Scientist: Our target is a helix-turn-helix domain of the TetR type from Planctomycetia, and proteins of this family are typically DNA-binding regulators of transcription. The binder is a minibinder of 68 residues.
Target sequence: MASPAKPEDNEAAAQIARAAARLFARRGFEATSTREIVEEAKVAKPTLYYHFGSKEGLAKSLLVDPLAKLVGRLGEIVAEGAAPALTLERILEAHFDYCREDPDRSRFFFGAAFGPPEGPSGTLMSCSKEELQNPTDVALRGCVEAGMVAPGDLDAFATMFRGMLLISVIDFLYHDKPLGEDRAGVLVAALLRAFEGRADDAGRDDRP
Starting binder sequence: MTLKERLQEIIRTSKTFDEFLDRGWDLLDEDMDRRYPDGSNSDEEREDRIEAERLFGAAVGEYKELTR

Predicted starting complex, target first:
Amino acid sequence: MASPAKPEDNEAAAQIARAAARLFARRGFEATSTREIVEEAKVAKPTLYYHFGSKEGLAKSLLVDPLAKLVGRLGEIVAEGAAPALTLERILEAHFDYCREDPDRSRFFFGAAFGPPEGPSGTLMSCSKEELQNPTDVALRGCVEAGMVAPGDLDAFATMFRGMLLISVIDFLYHDKPLGEDRAGVLVAALLRAFEGRADDAGRDDRP
Amino acid sequence: MTLKERLQEIIRTSKTFDEFLDRGWDLLDEDMDRRYPDGSNSDEEREDRIEAERLFGAAVGEYKELTR
């Protein structure tokens, strides 16, 4: 019977998670042993199994739990009801913060998402992807509802938003480019300028 | 007795989760020391350790299910 986490239990679980993310990102899930993880984390031998049950449970915890927190944060941002442009900027920044917080975790995520289908990649990745997309979809539609983007442009607008999110993160994780604090605001402002004015009232595309 | 059979035995005979974990971890070390008494850290030894750890993880899940 596992008790509620104590402060030292939380620290040990966090140490294990960071070590695992680093090793999984560098060597791959299959090639990493739990003994290597506990040695890297400098914790007692069975602590990994106590907290996570298995290497698979640890991988699930690394992918599912932090993504659930990100999804929750995105939902809060949407629920705050700020202006659509600011909402979209905050959504982008939340993704960037997620990546800055633990880049190895994010590298492990991409390895699982685009790598071979075995290991932790299957159901975990598909469920997490859907939950992550929904708050962003709401925010993108909010820009259309506010008249900042024509309804007929929603698909292109969404594609460009997701594209700049993805490339920004890839450049950070794999090409040593920093995610500056102003990056999200600059990108969203530029994106909205590309769609405003022409696609609005005057240019009214009477067909979707 | 195989590693899997020994893990089943400690599932049945361990009174607490902590006892099970300690016995299982020691069993993994015993098994690897027996198969690799020189401890070469070869790729083969590493692969066998990863498989033993997979079996242990499955046993952890089984123990938790049986003890709710």
Where on the target does the binder sit?

Colleague: On a patch made by two stretches of the target. One runs from R27 to E36 and includes the small residues A31, T32, S33 and T34. The other runs from K45 to K55 and offers two tyrosines, Y49 and Y50. So the site mixes positive charge (R27, R35, K45, K55), some negative charge (E30, E36) and aromatic surface. The structures and the outcomes we discuss are both computed by a prediction model; no assay has measured any of them.

Scientist: And which binder residues face that patch?

Colleague: Two helices. On helix 2, F17 and L21 rest against the target's Y50, W25 lies over R35, K45 and Y49, and D29 forms salt bridges with R35 and K45. On helix 3, R46 pairs with E36, R49 lies along R35, I50 covers A31 to S33, E53 hydrogen-bonds around T34, and F56 and V60 meet Y49. That is the parent sequence until a change earns its place.

Scientist: Start with E53L/G57S/V60F, all on helix 3. Is this variant predicted to bind less well than the parent sequence?

Colleague: Yes, far less well, so the parent sequence stays. E53 hydrogen-bonds to T34 and to the backbone of T34 and R35 on the target; G57 only grazes Y49, G53 and S54; V60 sits against Y49 and G53. For the variant, the model settles on no reliable placement, so there are no new contacts to read. Leucine can't make E53's hydrogen bonds, which may contribute, but three changes came together.

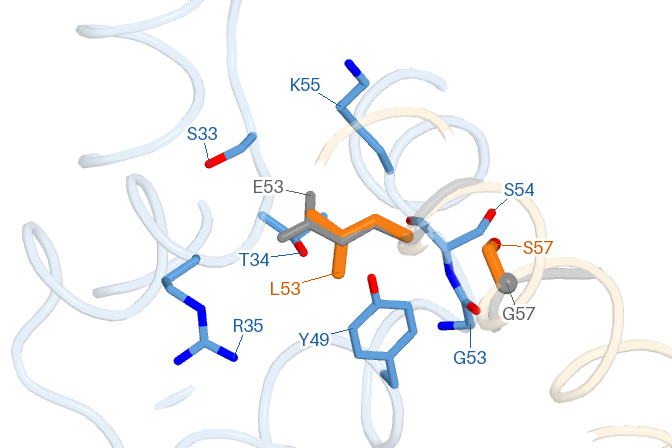
E53L and G57S, with the old side chains in gray, the new ones in orange and target residues including S33, T34, R35 and Y49 in blue, laid onto the earlier design's pose. Dashes in these pictures mark polar contacts in a single prediction; the text goes by what most predictions agree on, which may be fewer bonds.

Scientist: Up, down or flat: predicted binding after L21F/D22E/R49E?

Colleague: Down, by a wide margin, and the parent sequence is unchanged. L21 touches the target's Y50, D22 lies at the edge near P46, and R49 runs along R35 despite the matching positive charge. The variant has no trustworthy pose. On charge alone, R49E should suit R35, so the contacts don't explain the drop, and nothing here separates the three changes.

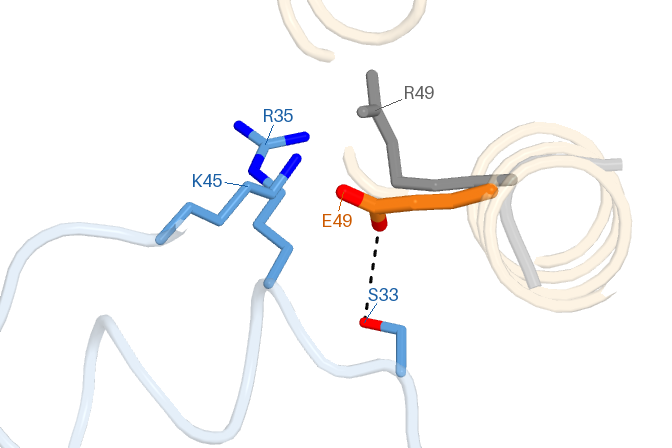
R49E, with the target's S33, R35 and K45.

Scientist: What is predicted to happen to binding in the E53S variant, a single change?

Colleague: It likely goes down, and steeply; E53 is kept. This time the effect belongs to one position. E53 touches S33 and T34 and hydrogen-bonds to T34 and to the backbone of T34 and R35. With serine, the model can't place the binder with any certainty. A likely reason is that serine, though polar, is much smaller and has no negative charge.

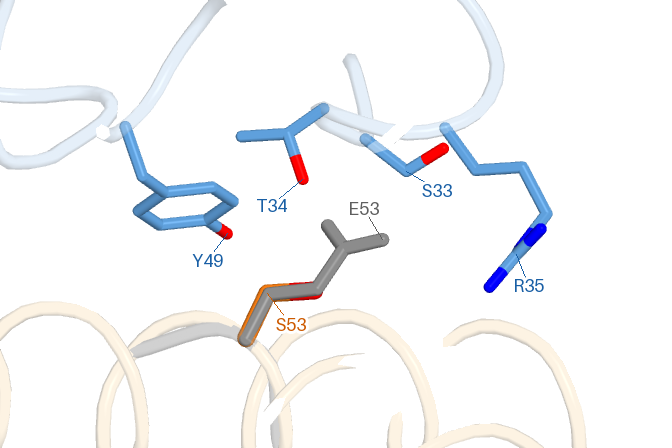
E53S, laid onto the earlier design's pose, with the target's S33, T34, R35 and Y49.

Scientist: Next, F17A/F56P/V60R. Does the model expect this variant to bind less well than the parent sequence?

Colleague: Yes, much less well, and the parent sequence carries on. The three original residues all meet tyrosines: F17 lies on the target's Y50, F56 on Y49, and V60 on Y49 and G53. No dependable pose comes back for the variant. Proline tends to disrupt helices, so F56P may do harm beyond its own contact, but the changes can't be told apart.

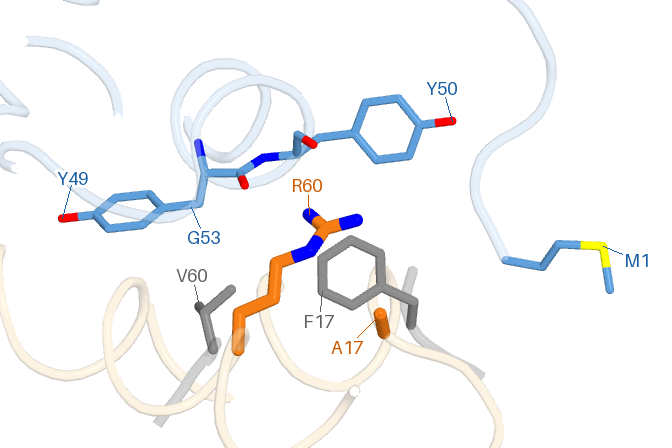
V60R and F17A, laid onto the earlier design's pose, with the target's M1, Y49, Y50 and G53.

Scientist: Up, down or flat: predicted binding after F17I/E53D/G57H?

Colleague: Down again, and far down, so none of the three is adopted. F17 gives up its aromatic ring beside the target's Y50, E53 becomes a shorter acid near T34, and G57, which only brushes Y49, G53 and S54, gains a bulky side chain. The model offers no firm placement. Losing the ring or crowding at 57 could each matter, but this variant can't say which.

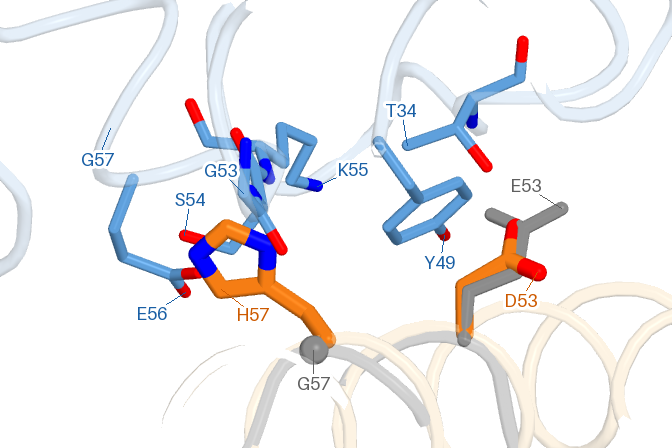
E53D and G57H, laid onto the earlier design's pose, with target residues including T34, Y49, G53 and S54.

Scientist: What does the model expect of binding in the F17W variant?

Colleague: It likely goes down, by a lot, and F17 stays. F17 lies against the target's Y50, and with tryptophan there the predicted complex is no longer well defined. Tryptophan is aromatic too, so aromatic character alone isn't enough. Its larger size may be the problem, though without a reliable pose that remains an inference.

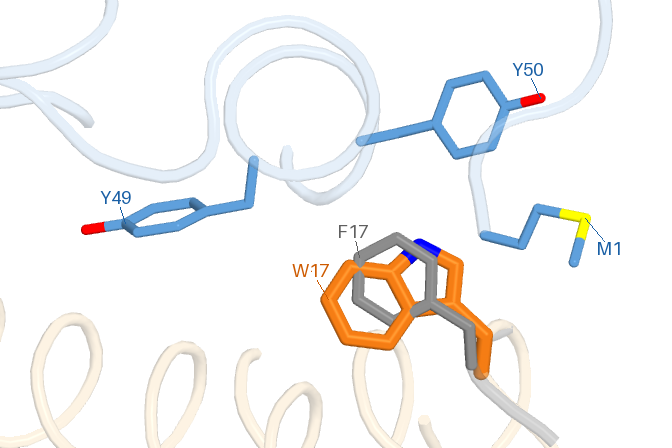
F17W, with the target's M1, Y49 and Y50.

Scientist: Now I50T on helix 3. Is it predicted to bind less well than the parent sequence?

Colleague: Yes, far less well, and I50 is retained. The isoleucine covers the target's A31, T32 and S33. With threonine, the model finds no convincing way to dock the binder. Threonine is similar in shape but more polar, so the likely loss is greasy surface against this small-residue stretch.

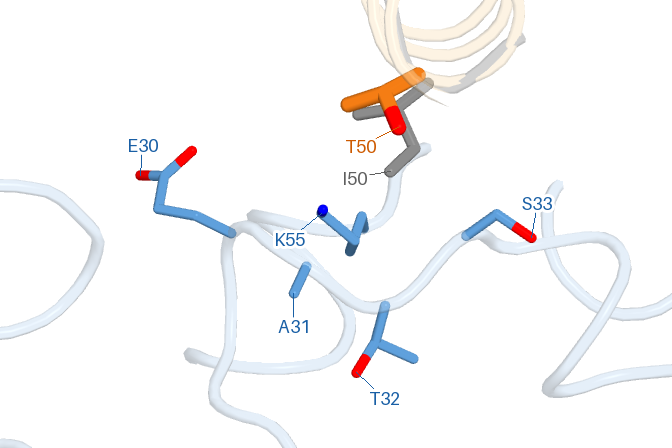
I50T, laid onto the earlier design's pose, with the target's E30, A31, T32, S33 and K55.

Scientist: Up, down or flat: predicted binding after D22A/R46I/E53Y?

Colleague: Steeply down, so the parent sequence holds. D22 has only a marginal contact with the target's P46. R46 does more: it pairs with E36 and hydrogen-bonds to the backbone of A31, although R27's like charge is close by. E53 has its hydrogen bonds around T34. The variant gives no pose worth reading. Isoleucine and tyrosine both remove a charge, a plausible cause, but the share of each change is unknown.

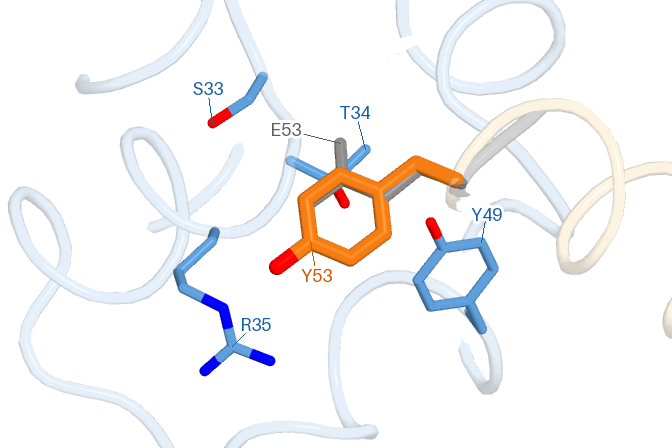
E53Y, laid onto the earlier design's pose, with the target's S33, T34, R35 and Y49.

Scientist: E53D appeared earlier in a group. What is predicted for binding in the variant with E53D alone?

Colleague: It likely stays about where it is, and the parent sequence is kept. D53 still hydrogen-bonds to the target's T34 and to its backbone, but it loses the contact with S33 and the hydrogen bond to the backbone of R35. Elsewhere, R49 no longer lies along R35. The retained negative charge probably helps aspartate stand in for glutamate. It also means E53D by itself doesn't account for the earlier fall with F17I and G57H.

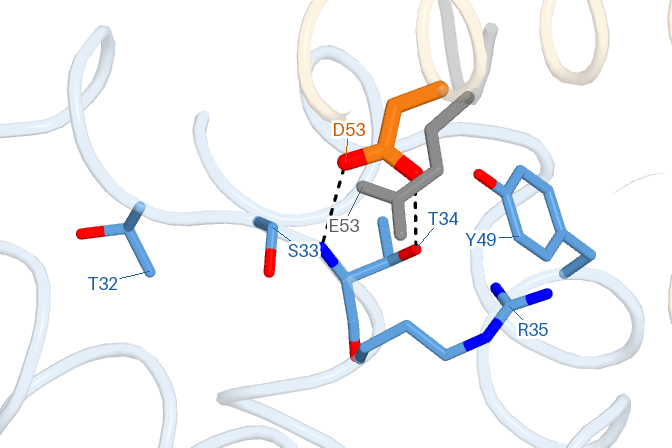
E53D, with the target's T32, S33, T34, R35 and Y49.

Scientist: L21M/I50Y/E53M next. Is this variant expected to bind less well than the parent sequence?

Colleague: Yes, much less well, and it is set aside. L21 touches the target's Y50, I50 covers A31 to S33, and E53 holds the region around T34. The model doesn't commit to a pose for the variant. Methionine at 53 lacks the acid's charge, and tyrosine at 50 is far bulkier than isoleucine; either could hurt, and the two can't be separated here.

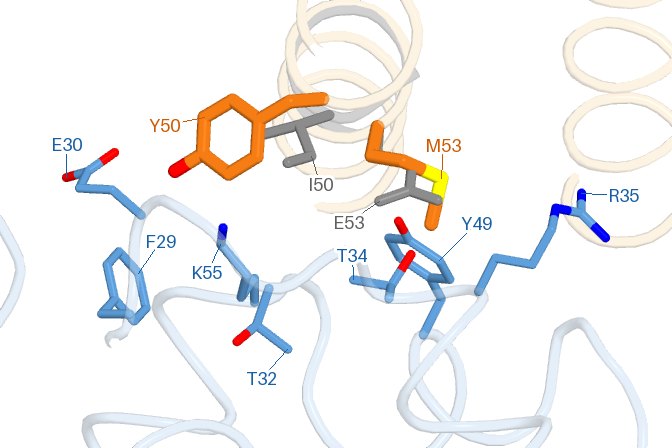
E53M and I50Y, laid onto the earlier design's pose, with target residues including E30, T32, T34, R35 and Y49.

Scientist: Up, down or flat: predicted binding after W25S?

Colleague: Up, a plain gain, so S25 is carried forward into a new parent sequence. W25 lay across the target's R35, K45 and Y49; S25 touches only K45 and P46. R49 gains a contact with S33, yet R46 loses its salt bridge with E36, and I50 loses A31 and S33. On balance the contacts get thinner, so they don't explain the improvement.

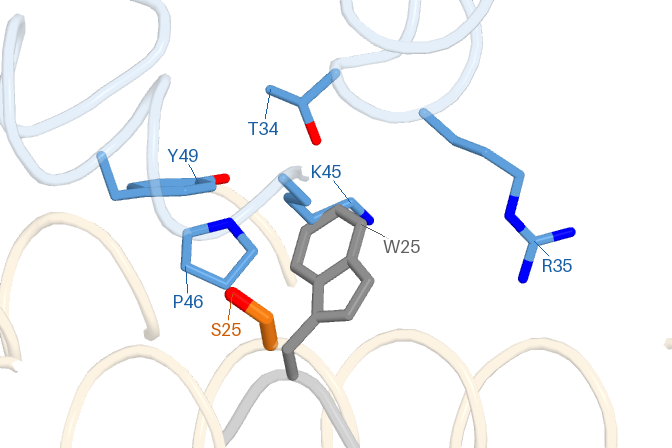
W25S, with the target's T34, R35, K45, P46 and Y49.

Scientist: Working from the S25 parent, what is predicted to happen to binding in the D29L variant?

Colleague: It likely goes down, heavily, and D29 stays. The aspartate on helix 2 forms salt bridges with the target's R35 and K45. Once it is leucine, the predicted complex loses its definition. Leucine has no charge to offer those two positive residues, which is the likely reason.

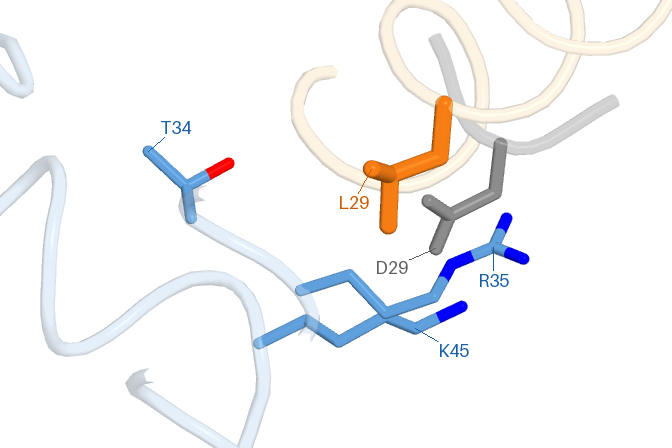
D29L, with the target's T34, R35 and K45.

Scientist: And D22Q/R46K/R49T together: is this variant predicted to bind less well than the parent sequence?

Colleague: No, it is predicted to bind better, and all three changes join the parent sequence. Q22 stays at the margin by the target's P46, as D22 did. R46 had only light contact with E30 and A31; K46 pairs with E36 and hydrogen-bonds to the backbone of A31, even with R27 nearby. T49 lies lightly by S33 and R35. I50 regains A31 and S33, and E53 regains its hydrogen bond to the backbone of R35. Having one less positive charge near R35 may help, but the credit can't be divided among the three.

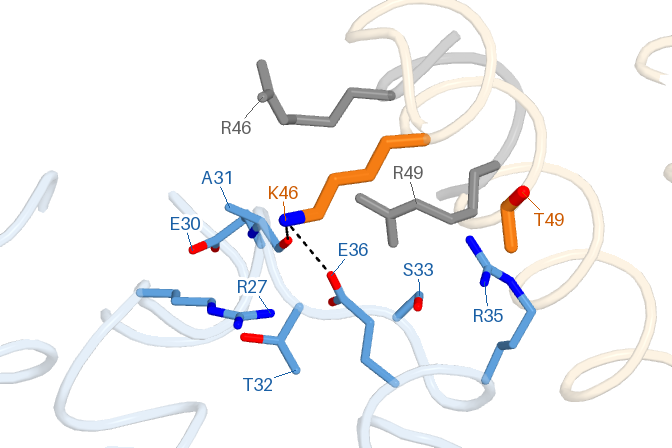
R49T and R46K, with target residues including R27, E30, A31, S33, R35 and E36.

Scientist: Up, down or flat: predicted binding after D31E on helix 2?

Colleague: Flat, so the parent sequence stays as it is. D31 has no lasting contact with the target, and neither does E31. The charge is the same and the side chain is only slightly longer, so little change is unsurprising.

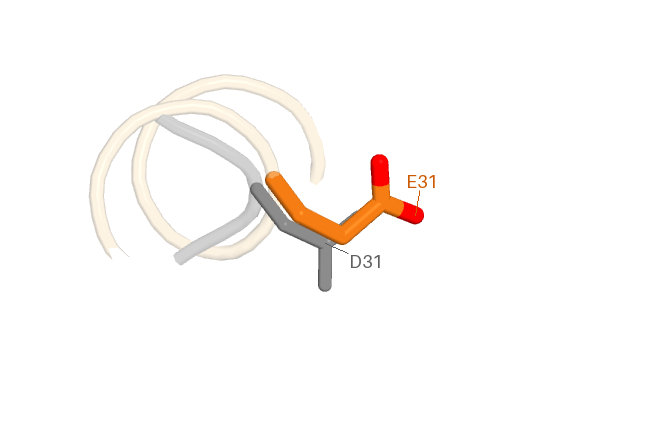
D31E, with no target residue close enough to be drawn.

Scientist: What does the model expect of binding in the L28V/D29E/D31E variant?

Colleague: It likely stays put, and none of the changes is adopted. V28 grazes the target's K45 just as L28 did, and position 31 still touches nothing steadily. D29 pairs with K45 in this parent; E29 pairs with both R35 and K45, and E53 adds a salt bridge to K45. Those extra pairings bring no predicted gain, and the contacts don't show why. Keeping an acid at 29 probably matters more than its length.

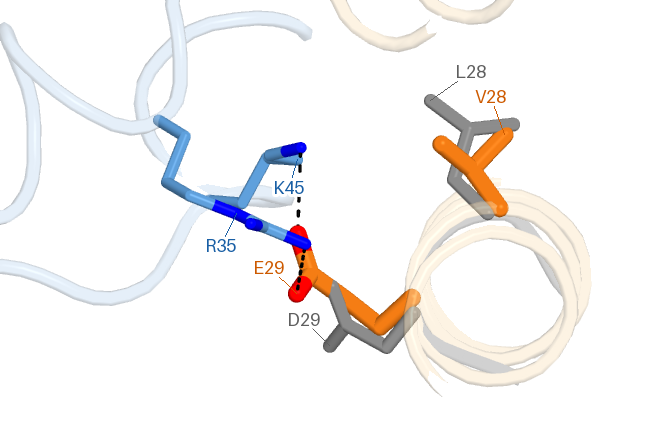
D29E and L28V, with the target's R35 and K45.

Scientist: N41G is in a loop. Is it predicted to bind less well than the parent sequence?

Colleague: No, about equally well, and N41 remains. Neither the asparagine nor the glycine makes a steady contact with the target, so the change probably has little to act on.

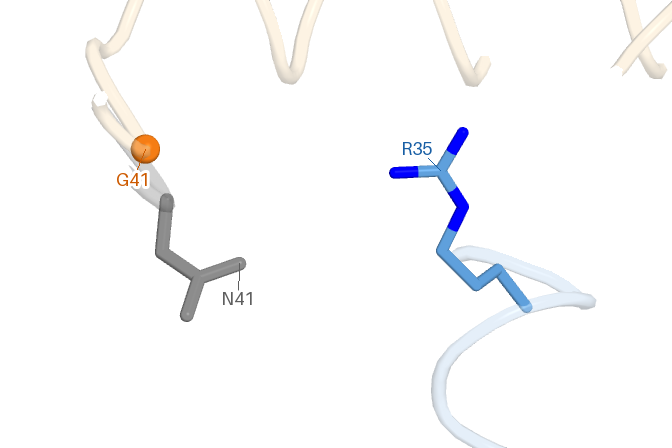
N41G, with the target's R35.

Scientist: Up, down or flat: predicted binding after L28V alone?

Colleague: Flat, and L28 stays. Both side chains only skim the target's K45. They are both greasy and differ little in size, which probably explains the small effect.

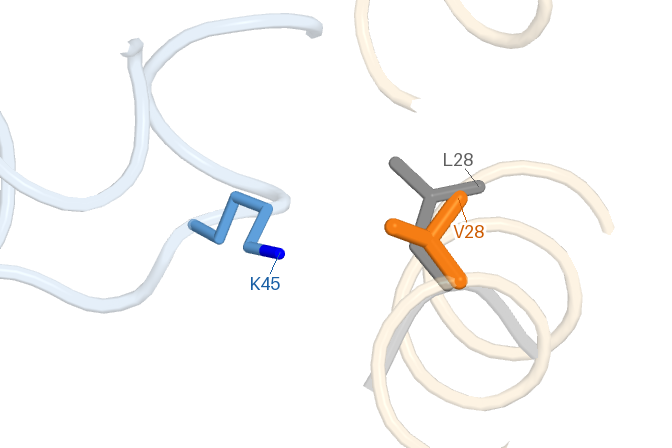
L28V, with the target's K45.

Scientist: So which sequence comes out on top?

Colleague: The parent sequence as it now stands, with D22Q, W25S, R46K and R49T. It is predicted to bind far better than the starting binder, through a confidently modelled interface.
Best binder sequence: MTLKERLQEIIRTSKTFDEFLQRGSDLLDEDMDRRYPDGSNSDEEKEDTIEAERLFGAAVGEYKELTR

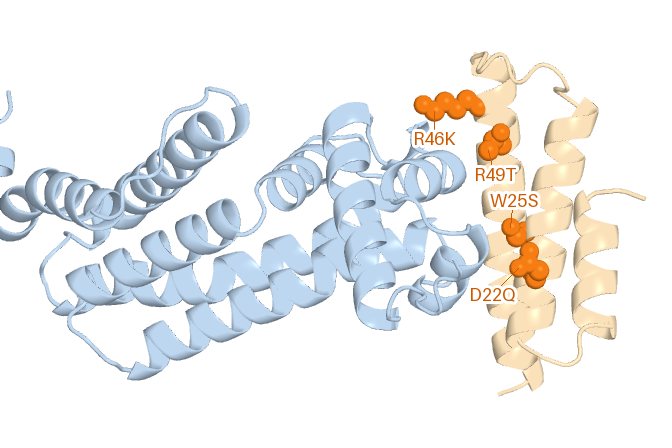
The whole final complex, with the target in pale blue, the binder in pale orange and the side chains that differ from the start as orange spheres.

Scientist: What does this target want from a binder, then?

Colleague: The predictions favor an acid at binder position 53, facing the target's T34 and R35. Aspartate alone holds level there and serine alone fails; leucine, tyrosine and methionine fail too, but only in groups. They also favor an acid at 29 for K45: leucine fails, while glutamate is tolerated alongside two other changes.

Scientist: And the greasy positions?

Colleague: Keep isoleucine at 50 against A31 to S33, since threonine alone costs a great deal. Keep phenylalanine at 17 by Y50; tryptophan alone fails, and alanine and isoleucine fail in groups. L21, F56 and V60 also meet the tyrosines, but their replacements were only tried in groups, so keeping them is the cautious choice. The same goes for G57.

Scientist: Where is there room to change?

Colleague: At 25, small and polar is favored over a large aromatic. Lysine at 46, near E36, and threonine at 49, near R35, belong to a group predicted to help, as does glutamine at 22, so their separate worth is open. Positions 28, 31 and 41 barely engage the target, and the changes tried there do little. What to avoid above all is losing the acids at 53 and 29, or disturbing the snug greasy contacts at 17 and 50.